User: The target is a Cyanovirin-N domain-containing protein: MNATNGLYIEQHPCDTYLVGFCQRREGGWNKSKLRLDSCLGDNGGRFEWGGTEFTEQASNIKFNPEEGAGRNPILRADLRDSAGNYLRNRDVNLAERINNYDGDLQFHW
The starting design is a 65-residue minibinder: QKKRAAKSGALERLLDEAENKLGQFLNEEEISEVAQKRQELSEEEFAEWLKEQMAKKGLKFKKAD

Computed backbone of the complex, before any changes:
């Protein structure tokens, strides 16, 4: 996730936001928030890009802004499958489809 | 859910705006410190710390003025 710093999540009852400082093309740092439920869903207990409203299907939501050697922003949660059972410790690398566009966090395909 | 939650939301927005204003004058290391302090300190403690950082850059941090 290019030119970002200080990433964290803000949790609300039905919403999870990715928050951080994103550098603009002209310089300076913009504090940006992206509602992850606008671009992430729960498909049978797996995070799904292009889906929506994963938070209502999730518990134990966690975030590591710099995980592993790649320093990836990893979102984790237990996600409900089609039978209603929680599959534990599912994950997704937010850098797969989210980037900084001129100071704003945005979902992209 | 409570009056506290609504008041906390107002302070949160004020802090976000102040961080955004300050961010125009910070390098990457200074941004890292702001982000760390926001998560480390209570909202009230962070507001006081941020006010000090803004003063160092010649900026005012006020709710009303």
């Amino acid at each position: 996730m290019n030119a970002t710093n200080g990433l964290y999540i803000e949790q609300h009852p039905c919403d999870t936001y990715l928050v951080g400082f994103c550098q603009r093309r002209e310089g300076g740092w913009n504090k940006s928030k992206l509602r992850l439920d606008s671009c992430l869903g729960d498909n049978g207990g797996r995070f799904e890009w292009g889906g929506t409203e994963f938070t209502e299907q999730a518990s134990n939501i966690k975030f590591n802004p710099e995980e592993g050697a790649g320093r990836n922003p990893i979102l984790r949660a237990d996600l409900r499958d089609s039978a209603g059972n929680y599959l534990r410790n599912r994950d997704v690398n937010l850098a797969e489809r989210i980037n900084n566009y001129d100071g704003d966090l945005q979902f992209h395909w | 859910q409570k009056k506290r939650a609504a008041k906390s939301g107002a302070l949160e927005r004020l802090l976000d705006e102040a961080e955004n204003k300050l961010g125009q004058f910070l390098n990457e290391e200074e941004i890292s410190e702001v982000a760390q302090k926001r998560q480390e300190l209570s909202e009230e403690e962070f507001a006081e710390w941020l006010k000090e950082q803004m003063a160092k850059k010649g900026l005012k941090f006020k709710k009303a003025d």
How does it sit?

Advisor: Every structure and binding outcome here is computed rather than measured. Two binder helices lie against the target's strands and nearby loops. On helix 1, Glu12, Asp16 and Glu19 form salt bridges with the target's Lys31 and Lys33 pair, while Asn20, Gly23 and Gln24 hydrogen-bond to the target's backbone. On helix 2, Ile31 and Val34 meet target Phe21, with Ile31 also reaching target Asn5 and Trp29.

User: Binder Arg4, in helix 1, has no lasting target contact. Would R4Y tighten or loosen the grip?

Advisor: Neither, by prediction. Tyrosine finds no steady partner either. The parent, meaning the best design so far, stays unless a variant beats it.

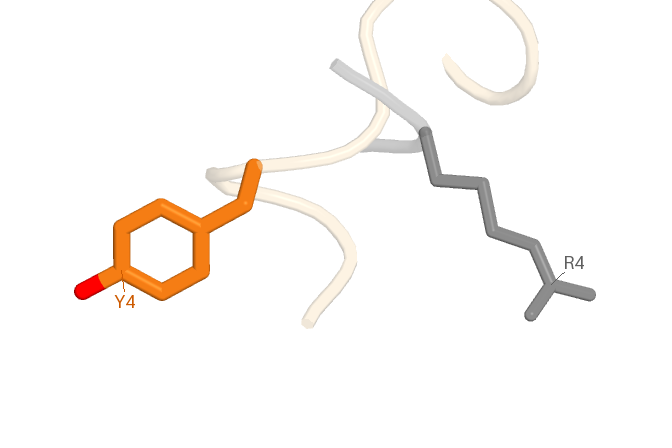
R4Y, with the old binder laid onto the new pose, shows the old side chain in gray and the new in orange, with no target residue (otherwise blue) near enough to draw. Only one of the repeated predictions is pictured each time, with dashes for its possible hydrogen bonds; some don't hold up in repeat predictions, and the text doesn't count them.

User: Binder Leu26, in a loop, grazes target Trp29. True or false: with L26K, the binder no longer binds as well as the parent.

Advisor: True, it is predicted to bind less well, and its placement becomes uncertain. So slight a contact hardly explains that; perhaps leucine helps hold the helices together.

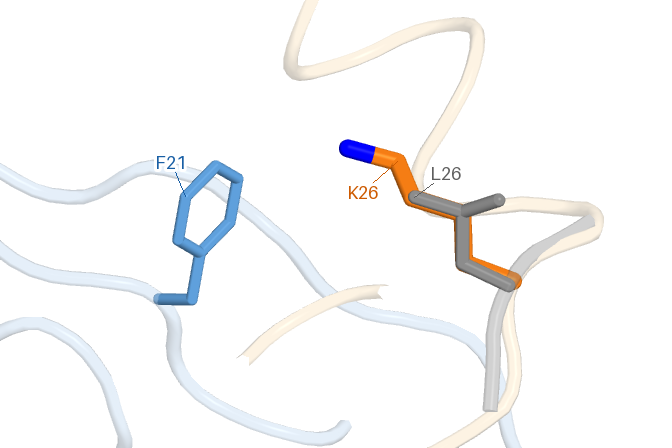
L26K is shown with target Phe21.

User: In binder helix 2, Glu28 and Ile31 both touch target Asn5 and Trp29, and Ile31 also meets Phe21. Does E28F/I31Q tend to improve or spoil binding?

Advisor: It tends to spoil predicted binding, and no reliable pose emerges. Polar glutamine may suit the aromatic patch poorly, though either change could be responsible.

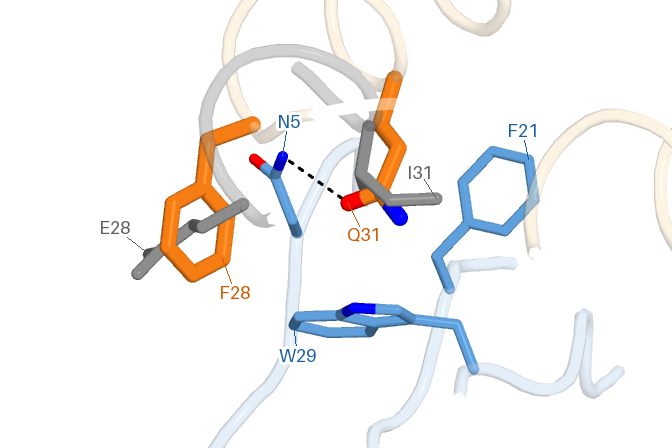
E28F/I31Q appears with target Asn5, Phe21 and Trp29.

User: Binder Ile31 sits on that patch, and Arg38, further along helix 2, lies near the like charge of target Lys31. Would I31L/R38K help or hurt?

Advisor: Hurt, and badly, in the prediction, with no dependable placement. Both changes preserve chemical character, so side-chain shape may matter at one or both sites.

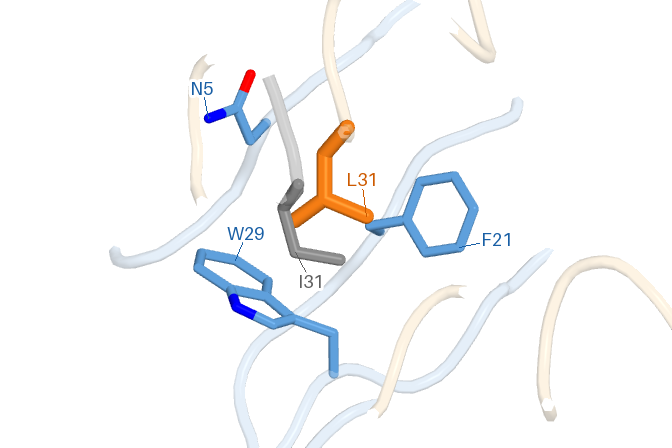
I31L is drawn with target Asn5, Phe21 and Trp29.

User: Binder Ser32, in helix 2, hydrogen-bonds to target Asn5, while Arg4 lacks a partner. True or false: R4Y/S32K binds less tightly than the parent.

Advisor: False; predicted binding is roughly equal. Binder Lys32 rests against target Asn5 and forms a salt bridge with target Glu66, while Tyr4 stays free. The bridge may merely offset the lost hydrogen bond.

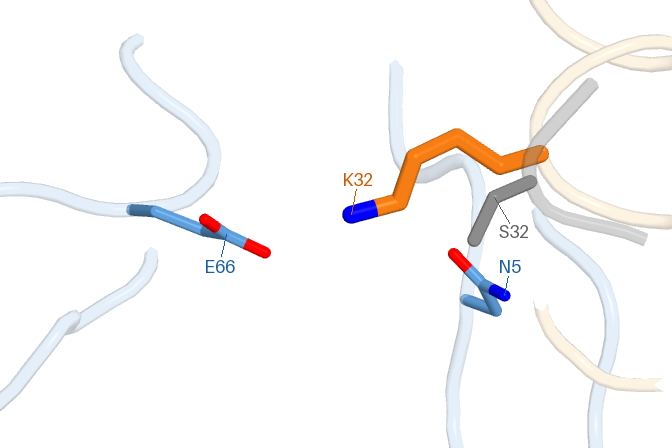
S32K is shown with target Asn5 and Glu66.

User: Binder Ile31 touches target Asn5, Phe21 and Trp29, and Gln39, also in helix 2, leans on target Tyr8. Is I31R/Q39I going to bind worse?

Advisor: Yes, far worse by prediction, with no clear pose. Burying arginine's charge on the aromatic patch could be costly, but its effect isn't isolated.

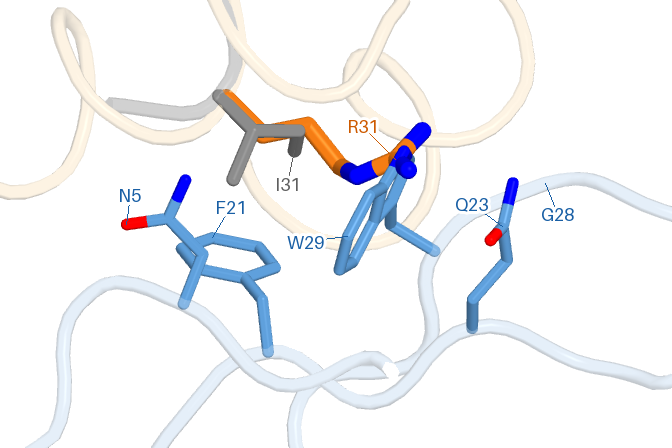
I31R, laid onto the parent's pose, appears with target Asn5, Phe21 and Trp29.

User: Binder Asn20 hydrogen-bonds to target Asn30 and Lys31, and binder Gln24 to target Arg24 and Trp29. Would N20L/Q24Y tighten or loosen the grip?

Advisor: Loosen it greatly, as modelled, leaving the pose unresolved. Together the changes remove two amides that bond to the target's backbone and probably align helix 1 along the strand.

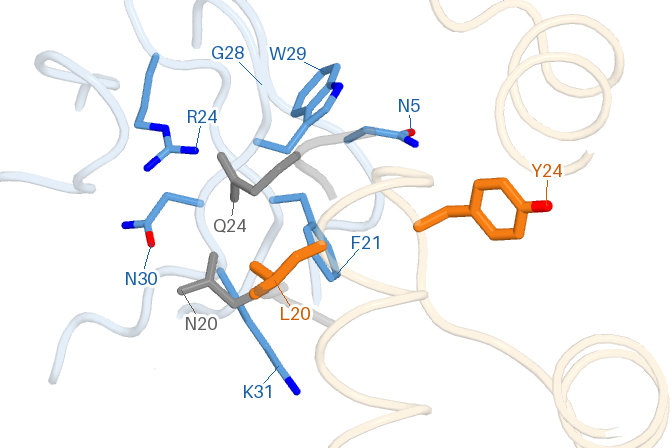
N20L/Q24Y is drawn with target residues including Arg24, Trp29, Asn30 and Lys31.

User: I31Y alone changes the binder residue nestled against target Asn5, Phe21 and Trp29. True or false: it no longer binds as well as the parent.

Advisor: True, predicted binding is much weaker, with no trustworthy placement. This isolates position 31, where the space seems unsuited to a large ring with a polar tip.

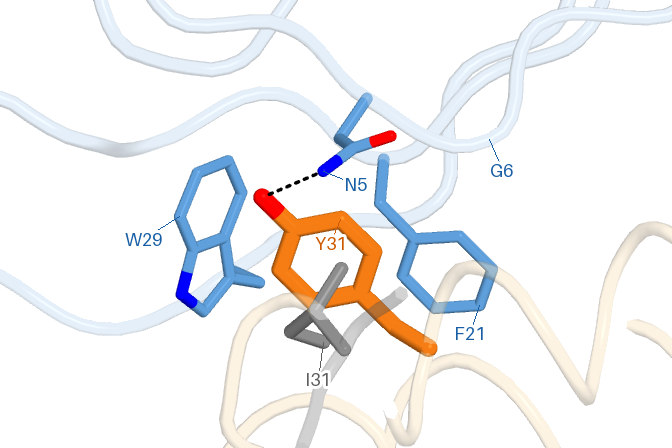
I31Y is shown with target Asn5, Gly6, Phe21 and Trp29.

User: Binder Gly23 shares a backbone hydrogen bond with target Trp29, and Ser32 bonds to target Asn5. Does G23A/S32Q improve or spoil binding?

Advisor: It improves predicted binding and becomes the parent. Binder Ala23 meets target Phe21, and Gln32 keeps the Asn5 bond. Binder Asn20 and Ala35 gain packing against target Lys31 and Tyr8 respectively, while Glu28 leaves target Trp29. Alanine's methyl may fill a gap and steady the helix, though neither change is tested alone.

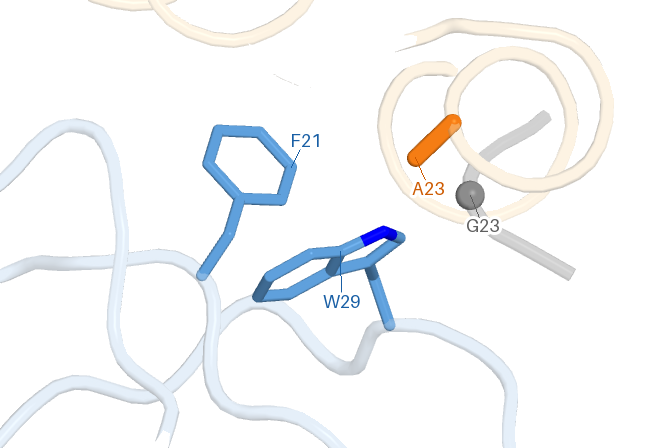
G23A appears with target Phe21 and Trp29.

User: Binder Arg4 now brushes target Asp15, and Arg38 lies near target Lys31 and Lys33. Would R4D/R38F help or hurt?

Advisor: Hurt considerably, the prediction says, and no firm pose remains. Removing a repulsion evidently guarantees nothing. Phenylalanine may fit poorly among charged neighbours, or the new aspartate may be at fault.

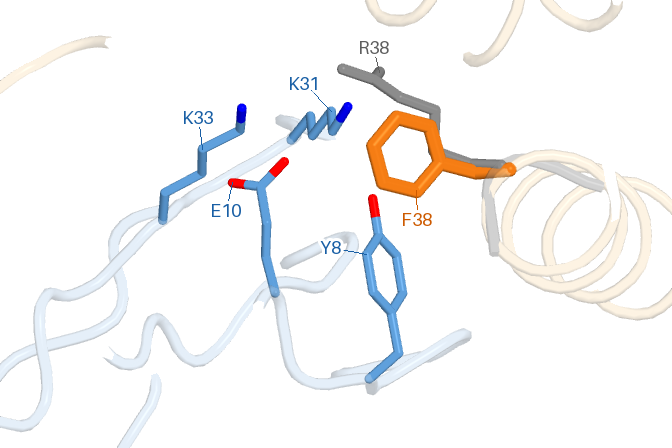
R38F is drawn with target Tyr8, Glu10, Lys31 and Lys33.

User: Given binder Arg4's faint contact with target Asp15, true or false: R4Y binds less tightly than this parent.

Advisor: False; computed binding is about level. Tyrosine makes no lasting contact, suggesting the Asp15 contact contributes little.

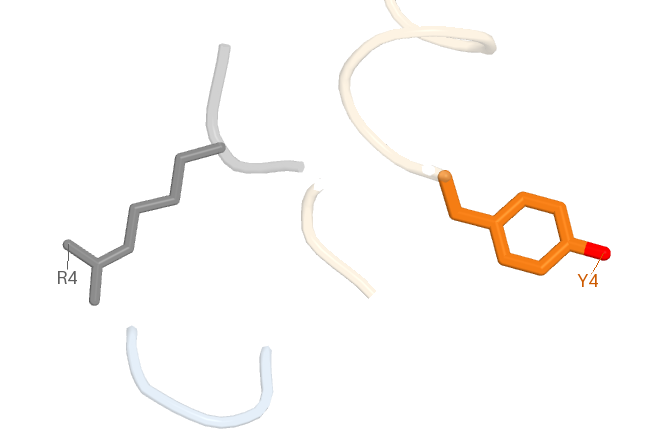
R4Y is shown with the old binder laid onto the new pose and no target residue within drawing range.

User: Binder Asp16 forms salt bridges with target Lys31 and Lys33, while binder Ile31 sits on the aromatic patch. Is D16I/I31L going to bind worse?

Advisor: Yes, much worse as modelled, with no convincing placement. Isoleucine cannot make those bridges. Both variants containing I31L also fare badly, which casts suspicion on that leucine without isolating it.

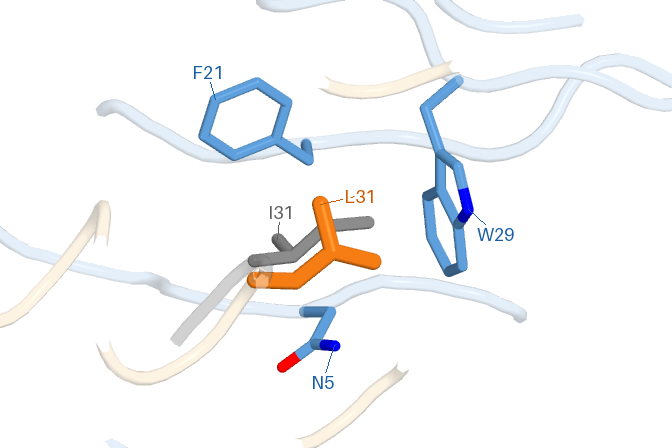
I31L, laid onto the parent's pose, appears with target Asn5, Phe21 and Trp29.

User: Binder Ala35, in helix 2, lies against target Gly6 and Tyr8, and Arg4 skims target Asp15. Would R4Y/A35M tighten or loosen the grip?

Advisor: Loosen it sharply, by prediction, and the pose is uncertain. R4Y alone is neutral on this parent, so methionine is the likely cause, probably too long where the helix approaches so closely.

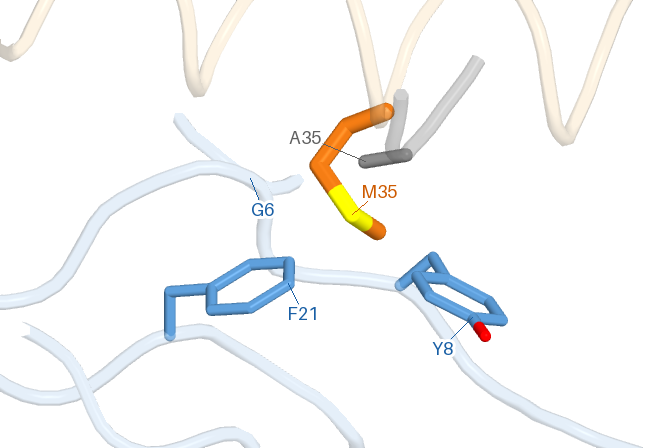
A35M is shown with target Gly6, Tyr8 and Phe21.

User: In binder helix 1, Lys2 has no steady partner and Ala23 touches target Phe21. True or false: with K2R/A23V, binding no longer reaches the parent's level.

Advisor: False; it is predicted to bind far better and becomes the parent. Binder Val23 keeps the Phe21 contact, and Gln24 gains packing against target Trp29. Since Arg2 has no steady partner either, fuller hydrophobic packing by valine is the likelier explanation, though unproven.

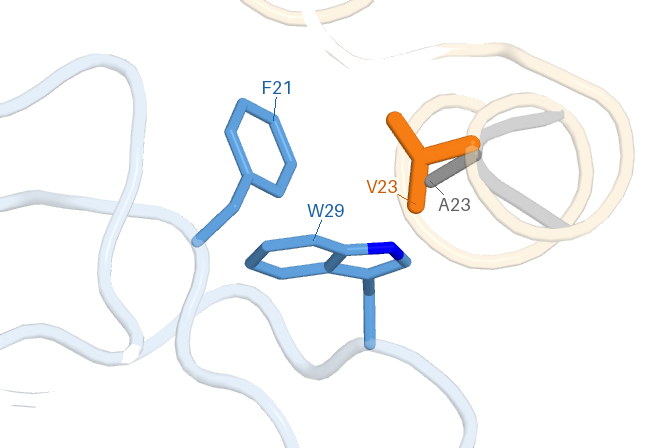
A23V is drawn with target Phe21 and Trp29.

User: Binder Gln32 hydrogen-bonds to target Asn5. Does Q32K tend to improve or spoil binding?

Advisor: It seems to do neither in the prediction. Lysine again lies against target Asn5 and pairs with Glu66. Such a bridge may gain little if water competes for both charges.

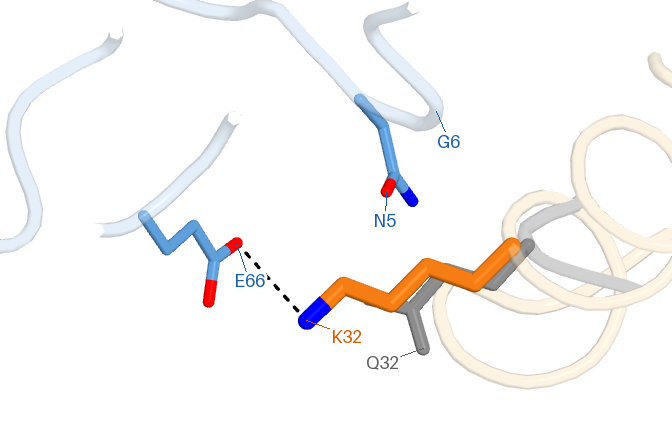
Q32K appears with target Asn5, Gly6 and Glu66.

User: R4Y/Q32K replaces that same Asn5 partner along with binder Arg4, now without steady contact. Would it help or hurt?

Advisor: Neither, really, as computed. Binder Tyr4 stays unengaged. Lys32 touches target Asn5 and bridges to Glu66, but also nears positively charged target Arg71, apparently with little net effect.

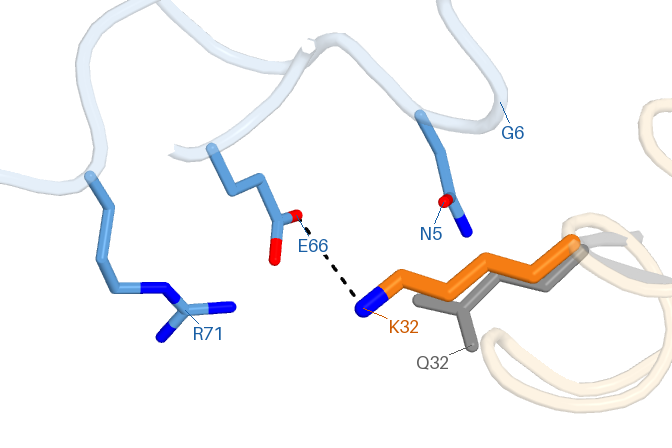
Q32K is shown with target Asn5, Gly6, Glu66 and Arg71.

User: Binder Val34, in helix 2, rests on target Phe21. True or false: V34L binds less tightly than the parent.

Advisor: False; it is predicted to bind more tightly and is carried forward. Leucine still meets Phe21, while binder Gln32 loses its bond to target Asn5. The longer side chain may cover the ring better, and leucine also favors helices more than valine does.

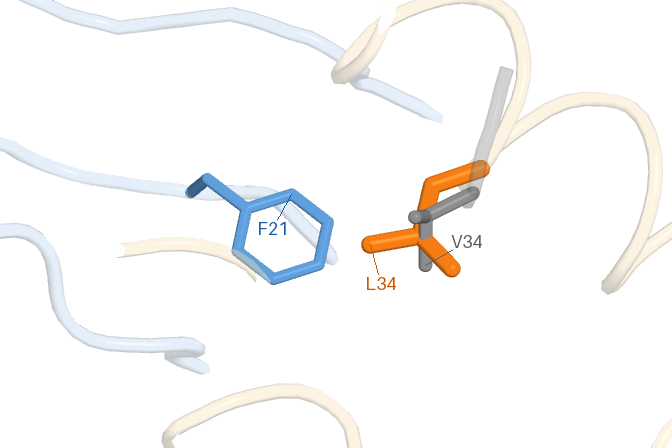
V34L is drawn with target Phe21.

User: Binder Val23 now touches target Phe21 and Trp29, while Gln24 lies against that tryptophan and bonds to its backbone. Is V23W/Q24W going to bind worse?

Advisor: Yes, far worse by prediction, with no reliable pose. Two bulky rings probably overcrowd a snug site, though their effects can't be separated.

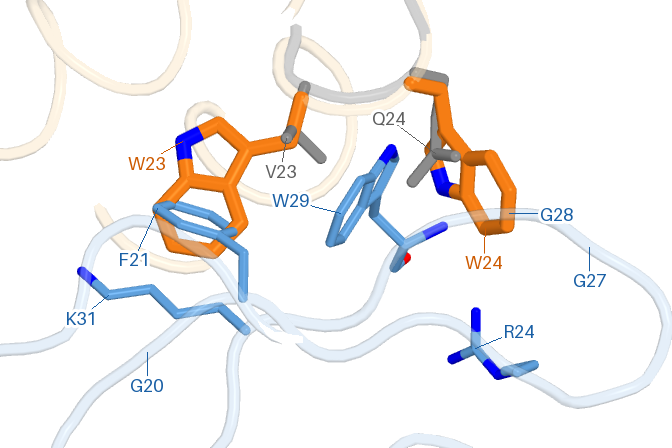
V23W/Q24W, laid onto the parent's pose, appears with target residues including Phe21, Arg24 and Trp29.

User: Which design is best overall?

Advisor: The one carrying K2R/G23V/S32Q/V34L, which has a confidently modelled interface and far better predicted binding than the start: QRKRAAKSGALERLLDEAENKLVQFLNEEEIQELAQKRQELSEEEFAEWLKEQMAKKGLKFKKAD

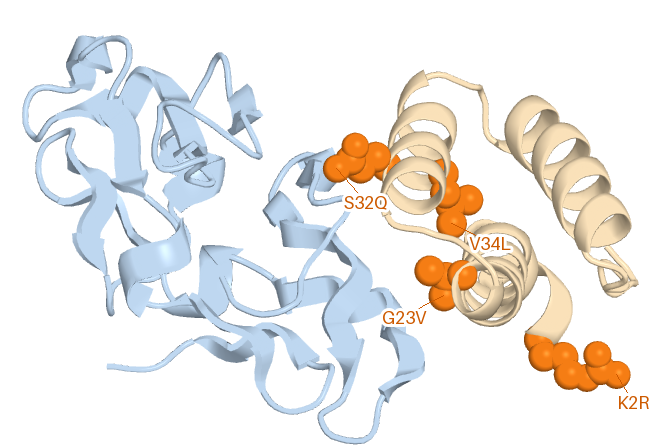
The final complex shows the target in pale blue and the binder in pale orange, with side chains that differ from the start as orange spheres.

User: What does this target want from a binder?

Advisor: The predictions favor medium-sized aliphatic side chains around target Phe21: binder Val23, Ile31 and Leu34, the first two also meeting target Trp29. Binder position 35 is best kept small against target Gly6 and Tyr8, with binder Arg38 and Gln39 also resting on that tyrosine.

Around this core, the favored design keeps acidic Glu12, Asp16 and Glu19 facing target Lys31 and Lys33, and the amides of binder Asn20 and Gln24 bonded to the target's backbone, though none is tested alone. Binder positions 4 and 32 look more forgiving, accepting tyrosine and lysine respectively without gain.

The predictions discourage replacing binder Ile31, putting lysine at 26, adding bulk at 35, or placing large rings at 23 and 24 together. Variants that swap the polar anchors for hydrophobic residues also fare badly. Modest enlargement beside target Phe21 is the common thread in every predicted gain.